# A nanobody against a Halapricum acetyltransferase

The surface this nanobody covers on a GNAT-family acetyltransferase from Halapricum includes a helix, several strands and the adjoining loops, and it mixes charged side chains with nonpolar ones. All structures and outcomes here are computed, with each effect judged from a predicted interface and none measured in the lab.

Target: MTDVSVRTAGPDDAGSILEVKRAAISELAASAYTDEQVHAWAPADSALEEYRAATTTDTFQVLVAHGDEPVVGYGVLHTDDCRIEGLFVHPSRARAGIGARLLGHLEANAALLGCRRLSVISSRNATAFYESQGYDRLEDRAREIDGVELEFVLLEKPFRH

Starting nanobody: QVQLVESGGGLVQAGGSLRLSCAASGRTPIIFAMGWFRQAQGKEREFVATIKWFGGSTYYTNSVKGRFTISRDDATNTVYLQMNSLKPEDTAIYYCAASTILLGGPLSKAEDYNYWGQGTQVTVSS

Predicted complex (target, then binder):
């Protein structure tokens, strides 16, 4: 039985967070995005400073999931915008409910902060996960990353009163 | 809440120069990028230039490369756009934008920015 805990990330977690994101995005090359899109989207080491800064401010809530090993998943809430900025699980631990657990923590914290709804810009392959968690698809979003266009989906979940 | 205030717009003849500035004020979250978009009459808002706060990388749309220079002052959370060799095609409302969204890319799309100024008119006469 695998034991996974969720905690607040610190700045020293930024490297592990980037590795989880990179691994999760690389897994998408065969199913949802081209190799070129995956290469453009996968974070470079130069993003380390941005993620480190994100763990040190009230603007973000950054959570990590960990077992006996280092970080296996993370989630980021933008507290002012009531938006999920990222939610990724390492492919080796995919389909073990870690994504839903991280999302549950982010949603609970968003509700405590007074958010009336929570939005996310999701990869195409993750939209079914968010829909299963009560999110409604609003519109397609395209983004250009390093000259390569990627397709994403905006979803939103209203909170009950 | 971030408030963005642009200044420096106006009327100038083709070949002239203008310098736009934009200051971020109020309760200021971490800013990852600041940049400029423009909207000409009857057209969609288009990316002009951006500067990433960490690392200082700059990005420009092709039509302004070599003519426009974006720069910043970290102490005042201010971004500048030096516009040289202006053309009538540069006529537009110029909007300052800031991103507190953790994205990692060059931030060349409007949806990458979650704070916007009210805009300043630049008119280039022939």
């Amino acid at each position: 039985m695998t034991d996974v805990s969720v905690r607040t990330a610190g700045p020293d977690d930024a490297g592990s967070i980037l590795e989880v994101k990179r691994a999760a995005i690389s897994e998408l090359a065969a199913s949802a995005y081209t190799d070129e899109q995956v290469h453009a989207w996968a974070p470079a080491d130069s993003a380390l400073e941005e993620y480190r800064a994100a763990t040190t401010t009230d603007t973000f809530q950054v959570l990590v999931a960990h077992g006996d090993e280092p970080v296996v998943g993370y989630g980021v809430l933008h507290t002012d915008d009531c938006r999920i900025e990222g939610l990724f699980v390492h492919p080796s631990r995919a389909r073990a409910g870690i994504g839903a657990r991280l999302l549950g923590h982010l949603e609970a914290n968003a509700a405590l902060l007074g958010c009336r709804r929570l939005s996310v810009i999701s990869s195409r392959n993750a939209t079914a996960f968010y829909e299963s968690q009560g999110y409604d698809r609003l519109e397609d979003r395209a983004r250009e990353i390093d000259g390569v266009e990627l397709e994403f989906v905006l979803l939103e979940k209203p909170f009950r009163h | 809440q971030v408030q963005l205030v642009e200044s420096g717009g106006g009327l100038v003849q083709a070949g002239g120069s203008l310098r736009l500035s934009c200051a971020a004020s109020g309760r200021t979250p971490i800013i990852f990028a600041m940049g400029w978009f423009r909207q000409a009459q009857g057209k969609e808002r288009e990316f002009v230039a951006t500067i990433k706060w960490f690392g200082g990388s700059t990005y420009y749309t092709n039509s302004v490369k070599g003519r426009f220079t974006i720069s910043r002052d970290d102490a005042t959370n201010t971004v500048y756009l030096q516009m040289n060799s202006l053309k009538p095609e540069d006529t537009a409302i110029y909007y300052c934008a800031a991103s507190t969204i953790l994205l990692g890319g060059p931030l060349s799309k409007a949806e990458d920015y979650n704070y916007w100024g009210q805009g300043t008119q630049v008119t280039v006469s022939s």

Numbering runs sequentially along each chain, without an antibody scheme. Mutations are always in the nanobody, and each variant is built on and compared with the current lead, initially the starting design.

## CDR1 and the base of CDR3

What does Pro29Ser + Ile30Leu do in CDR1? The predicted effect is strongly negative. Pro29 grazed target Thr59 and Ile30 rested on Ala53 and Thr57, but the variant cannot be placed with confidence. Losing proline's rigidity may loosen the loop, though either mutation could be responsible.

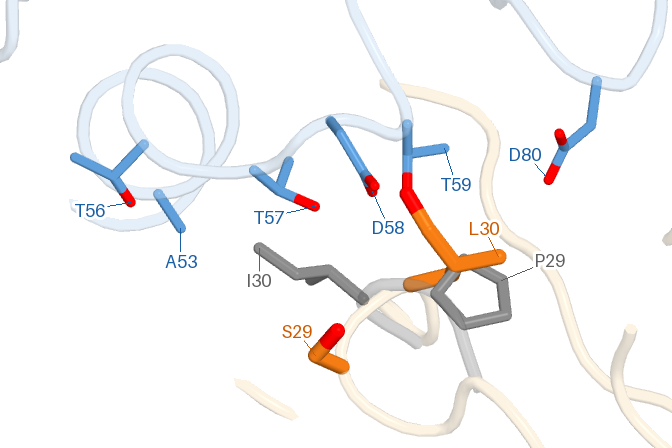
Pro29Ser + Ile30Leu near target Ala53, Thr57 and Thr59, with old side chains gray, new ones orange and target residues blue. The close-ups each come from a single predicted structure, whose polar contacts are dashed; the text goes by what most predictions agree on, which may be fewer bonds.

How about Ile30Leu + Asn114Asp? This pair outperforms in silico and becomes the current lead. Leu30 keeps target Ala53 and Thr57, reaches Thr59 and Phe60, and adds a backbone hydrogen bond to Thr59. In CDR3, Asp114 trades a hydrogen bond to target Asp81 for a like-charge approach, and Thr100 loses its backbone bond to His78. Leucine's wider reach therefore seems the likelier benefit, making Pro29Ser the suspect in the previous variant.

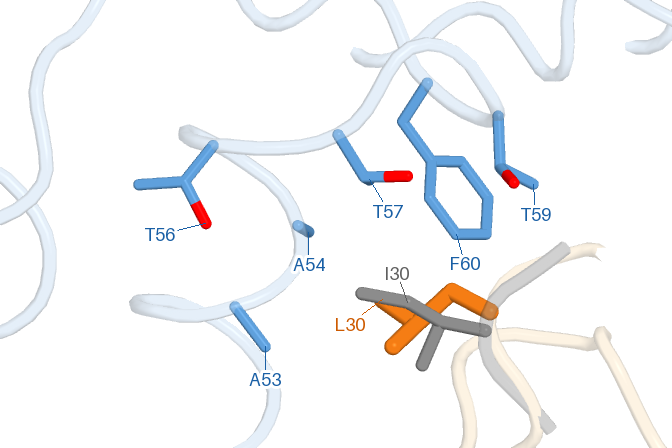
Ile30Leu beside target Ala53, Thr57, Thr59 and Phe60.

What happens with Phe32Leu + Thr100Ile + Leu103Thr? It underperforms badly in silico, yielding no reliable pose. CDR1's Phe32 lay against target Glu50 and Phe60, while in CDR3 Thr100 hydrogen-bonded to His78 and Leu103 brushed Glu50 and Arg143. Isoleucine lacks threonine's hydroxyl, one possible cost among three changes.

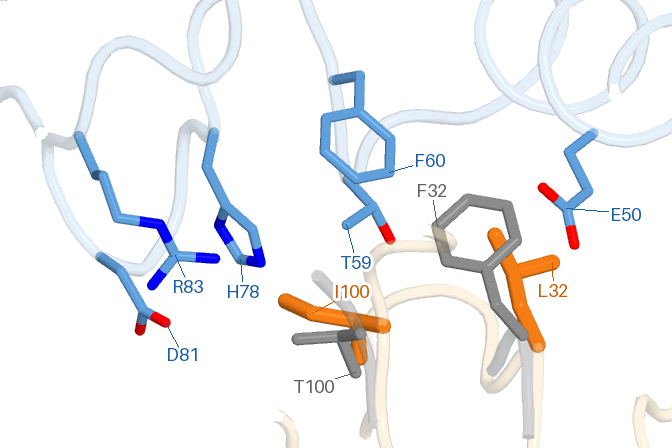
Phe32Leu and Thr100Ile overlaid on the earlier pose, near target Glu50, Phe60 and His78.

## CDR3 along the target's strands and loops

What does Pro106Ile do alone? Its predicted effect is positive, and it is carried forward. Pro106 sat against Asp146 in a target loop, whereas Ile106 makes a backbone hydrogen bond to it. Proline has no backbone NH, so the gain may come from supplying a donor.

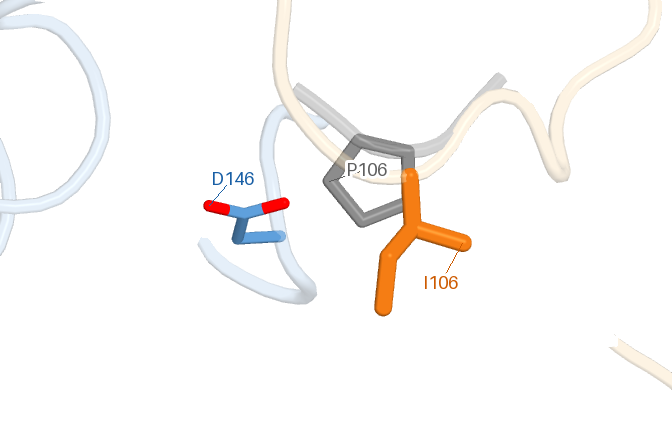
Pro106Ile next to target Asp146.

How does Phe54Ile + Leu102Val fare? The prediction is sharply negative, and the docking becomes uncertain. CDR2's Phe54 covered Glu49, Glu50 and Ala53 on the target helix. Leu102 nestled among Glu50, Tyr51, Phe60 and Glu85, with a backbone hydrogen bond to Glu85. The shorter valine may leave that space underfilled.

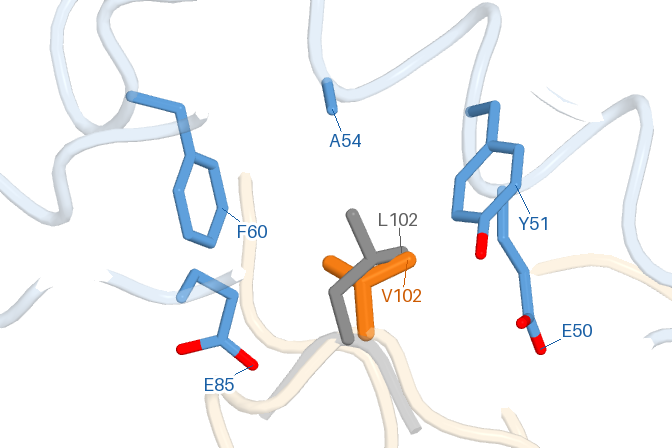
Leu102Val among target Glu50, Tyr51, Phe60 and Glu85.

And Ile101Val + Leu102Pro + Glu111Gln, all in CDR3? This variant falls far behind in silico, without a trustworthy pose. Ile101 only skimmed target Arg83, Glu85 and Arg143, as Glu111 did Ala142 and Arg143. Leu102 had more to lose, and proline could disrupt both its packing and its backbone bond.

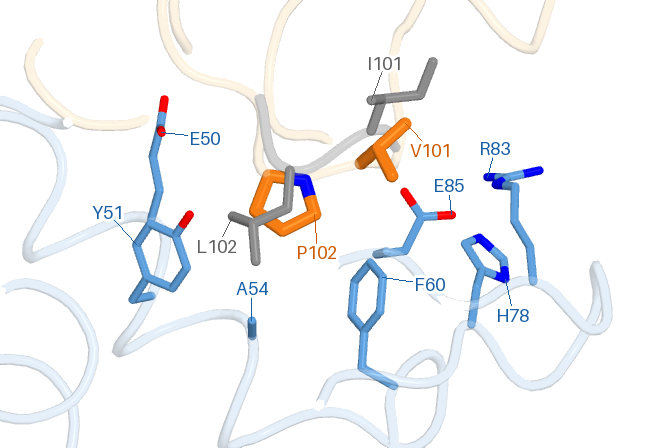
Ile101Val and Leu102Pro near target Tyr51, Phe60, Arg83 and Glu85.

## The helix face and its flanks

What is the effect of Phe32Lys? It is strongly negative in the prediction, with no dependable complex. Lysine might seem a match for target Glu50, but Phe32 also leaned on Phe60. This single mutation suggests that nonpolar packing matters more here than an opposite charge.

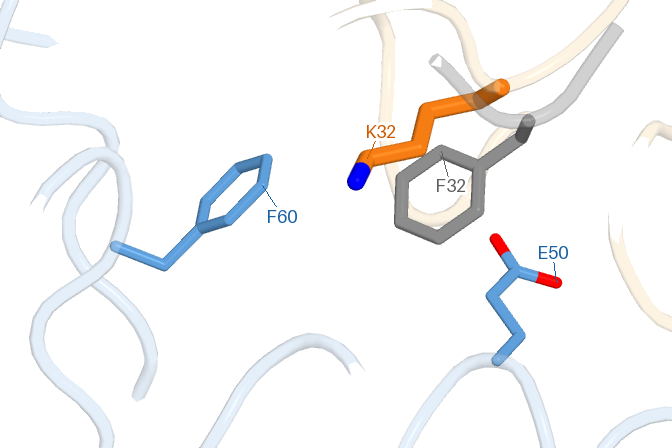
Phe32Lys beside target Glu50 and Phe60.

Where does Leu30Ser + Leu103Gln land? It heavily underperforms in silico and finds no convincing placement. Leu30 spanned the target patch from Ala53 to Phe60, and Leu103 in this lead rests on Ile145. Both replacements are polar, which probably sacrifices hydrophobic contact.

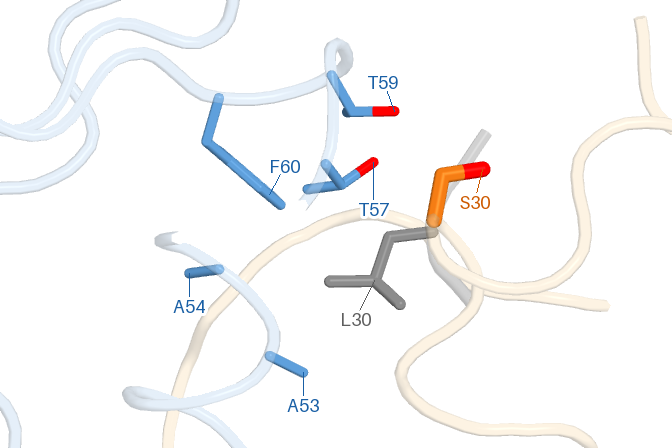
Leu30Ser near target Ala53, Thr57, Thr59 and Phe60.

What comes of Phe54Ile + Tyr115Met? The predicted effect is negative. Ile54 holds target Glu49 and Glu50 but misses Ala53, and Met115 gives up tyrosine's faint contact with Asp80 and Asp81. The nanobody's Lys52 gains a salt bridge to Glu50, but Leu103 leaves Ile145 and Ile106 loses its bond to Asp146. Since a pose survives with Ile54, Leu102Val looks the likelier cause of the earlier collapse.

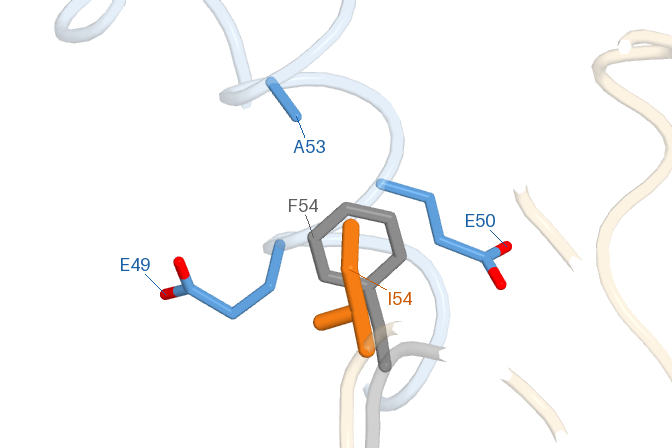
Phe54Ile against target Glu49, Glu50 and Ala53.

How does Leu30Tyr + Phe54Leu + Tyr115Phe compare? It comes out far below the current lead in silico, its position unresolved. Tyrosine may be too bulky for Leu30's place by target Thr57 and Phe60, and leucine may cover the helix less well than Phe54. Tyr115 had little contact to lose.

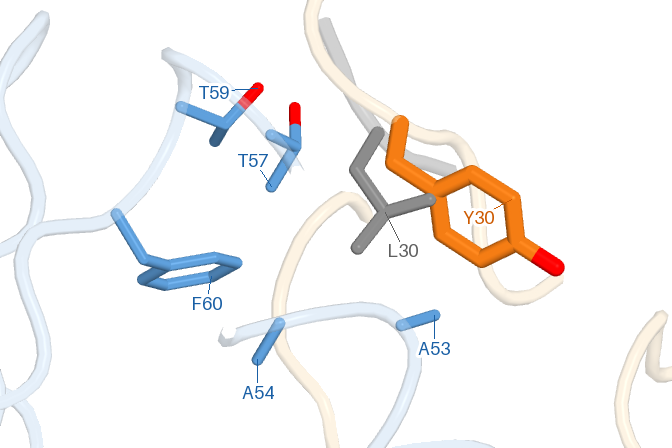
Leu30Tyr overlaid on the earlier pose, near target Ala53, Thr57, Thr59 and Phe60.

What about Phe32Lys + Phe54Lys + Gly105Tyr? The predicted effect is severely negative, and no credible pose emerges. Two rings on the target helix give way to charges, while CDR3's Gly105, which glanced off Ile145 and Asp146, gains a large side chain. Phe32Lys was enough to do this alone, so little can be said of the others.

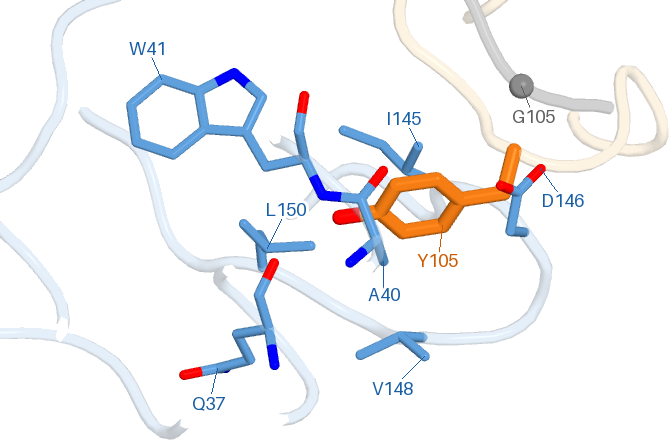
Gly105Tyr overlaid on the earlier pose, near target Trp41, Ile145 and Asp146.

## The middle of CDR3

What does Pro29Gly + Gly104Ile bring? A large drop in silico, with no well-defined complex. Pro29 rested on target Thr59, and Gly104 just reached Ile145. CDR1 may become too flexible, or CDR3 may lack room for isoleucine.

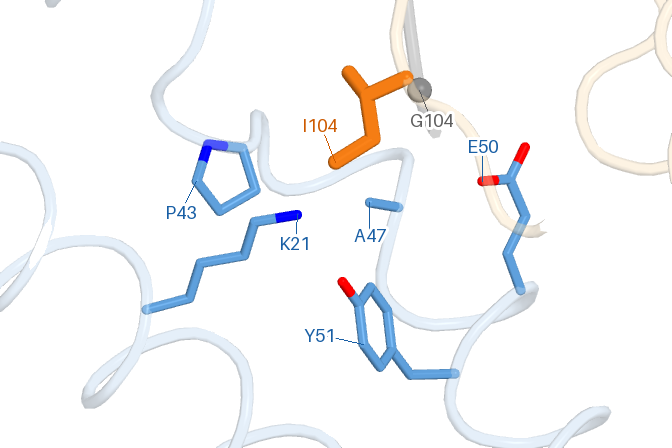
Gly104Ile near target Lys21, Pro43, Glu50 and Tyr51.

What follows from Leu103Ile + Ile106Phe? The pair outperforms by a wide margin in silico and takes over as the current lead. Ile103 stays on target Ile145, and Phe106 keeps its bond to Asp146 while adding a backbone-to-backbone one. The nanobody's Gly104 now hydrogen-bonds to Glu50, Tyr59 bonds to the Gly147 backbone, and Lys52 forms a salt bridge with Glu50. Pro29's contact with Thr59 and Lys109's salt bridge to Glu144 are lost. The loop seems to settle better overall, though neither mutation can be credited alone.

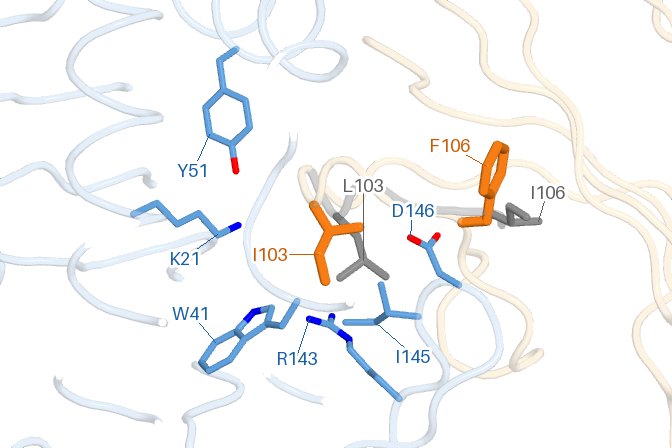
Leu103Ile + Ile106Phe near target Trp41, Ile145 and Asp146.

## CDR1 and CDR2 around Glu50

How does Phe32Trp + Gly55Pro turn out? Its predicted effect is markedly negative. The nanobody shifts, Trp32 loses phenylalanine's hold on target Glu50 and Phe60, and Leu30 leaves Thr57, Thr59 and Phe60. Gly55's light touch on Glu49 also disappears. Tryptophan may be too large, or proline may distort CDR2.

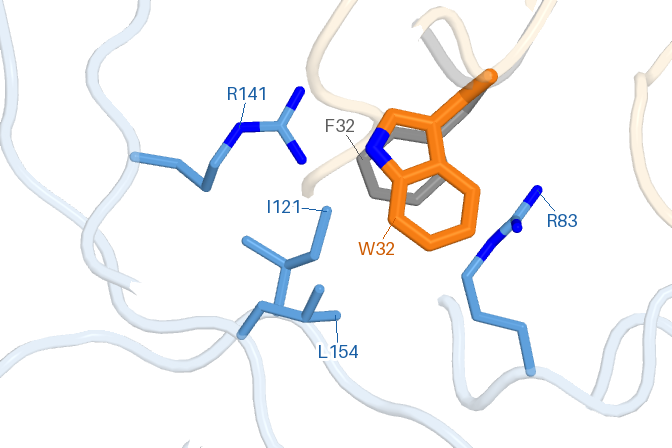
Phe32Trp with the two designs superposed, near target Arg83, Ile121, Arg141 and Leu154.

And Phe32Leu + Ala33Leu + Trp53Met? This variant outperforms in silico, making it the current lead. Leu32 retains target Glu50 and Phe60, while nanobody positions 33 and 53 have no consistent target contact before or after. Leu102 gains packing on Ala54, Phe60 and Val76, although Lys52's salt bridge and a backbone bond from Ser108 to Glu144 go. The mutated residues' own contacts do not explain the gain. Leu32 is tolerated here, hinting that its earlier partners, Thr100Ile and Leu103Thr, were the problem.

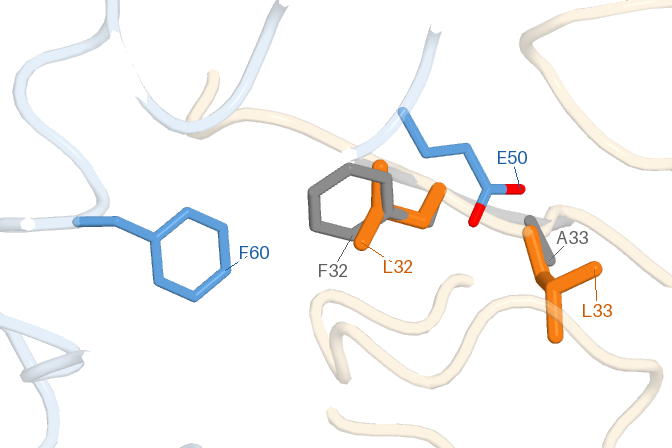
Phe32Leu and Ala33Leu with target Glu50 and Phe60.

## The strand around Arg143

What does Tyr59Val + Lys109Thr + Asp112Glu do? It underperforms in silico. Glu112 preserves aspartate's salt bridge to target Arg143, but Thr109 only grazes Glu144 where lysine lay along Ala142, Arg143 and Glu144. CDR2's Val59 drops tyrosine's slight contact with Asp146 and Gly147, and Leu102 loses Val76. The shorter side chains probably cover too little surface.

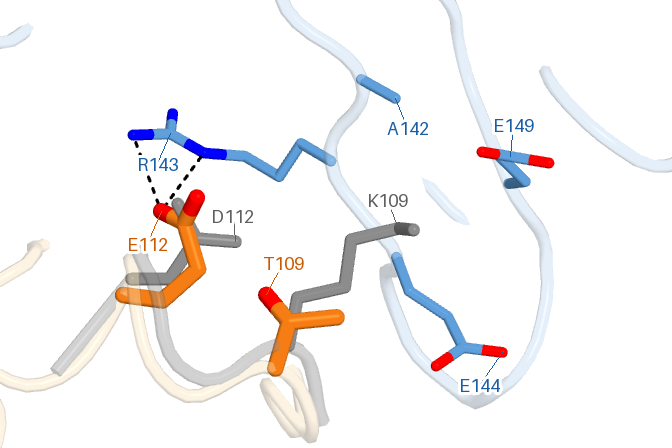
Lys109Thr and Asp112Glu beside target Ala142, Arg143 and Glu144.

## What this target wants

The best design carries Ile30Leu + Phe32Leu + Ala33Leu + Trp53Met + Leu103Ile + Pro106Phe + Asn114Asp. It far outperforms the start in silico, with a confidently predicted interface.

Final nanobody: QVQLVESGGGLVQAGGSLRLSCAASGRTPLILLMGWFRQAQGKEREFVATIKMFGGSTYYTNSVKGRFTISRDDATNTVYLQMNSLKPEDTAIYYCAASTILIGGFLSKAEDYDYWGQGTQVTVSS

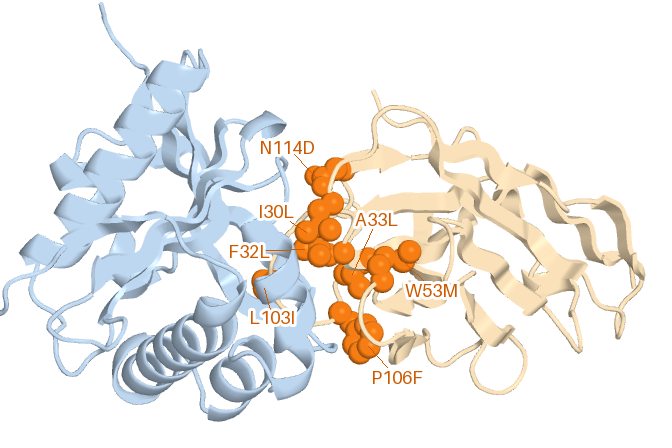
The final complex, with the target pale blue, the nanobody pale orange and side chains that differ from the start as orange spheres.

The predictions favor nonpolar side chains around the target's helix and Phe60: leucine at nanobody positions 30 and 102, leucine or phenylalanine at 32, and phenylalanine at 54. In CDR3, they favor Ile103 against target Trp41 and Ile145, together with Phe106, whose backbone bonds to Asp146. The polar contacts they retain include Thr100 with target His78, Gly104 with Glu50, and an acid at 112 with Arg143, while the long Lys109 lies alongside.

The clearest thing to avoid is lysine at 32, despite the acidic neighbor. Variants that replace Pro29, shorten Leu102, enlarge Gly104 or put polar residues at 30 or 103 also fare poorly in the predictions, though each was tried only in combination.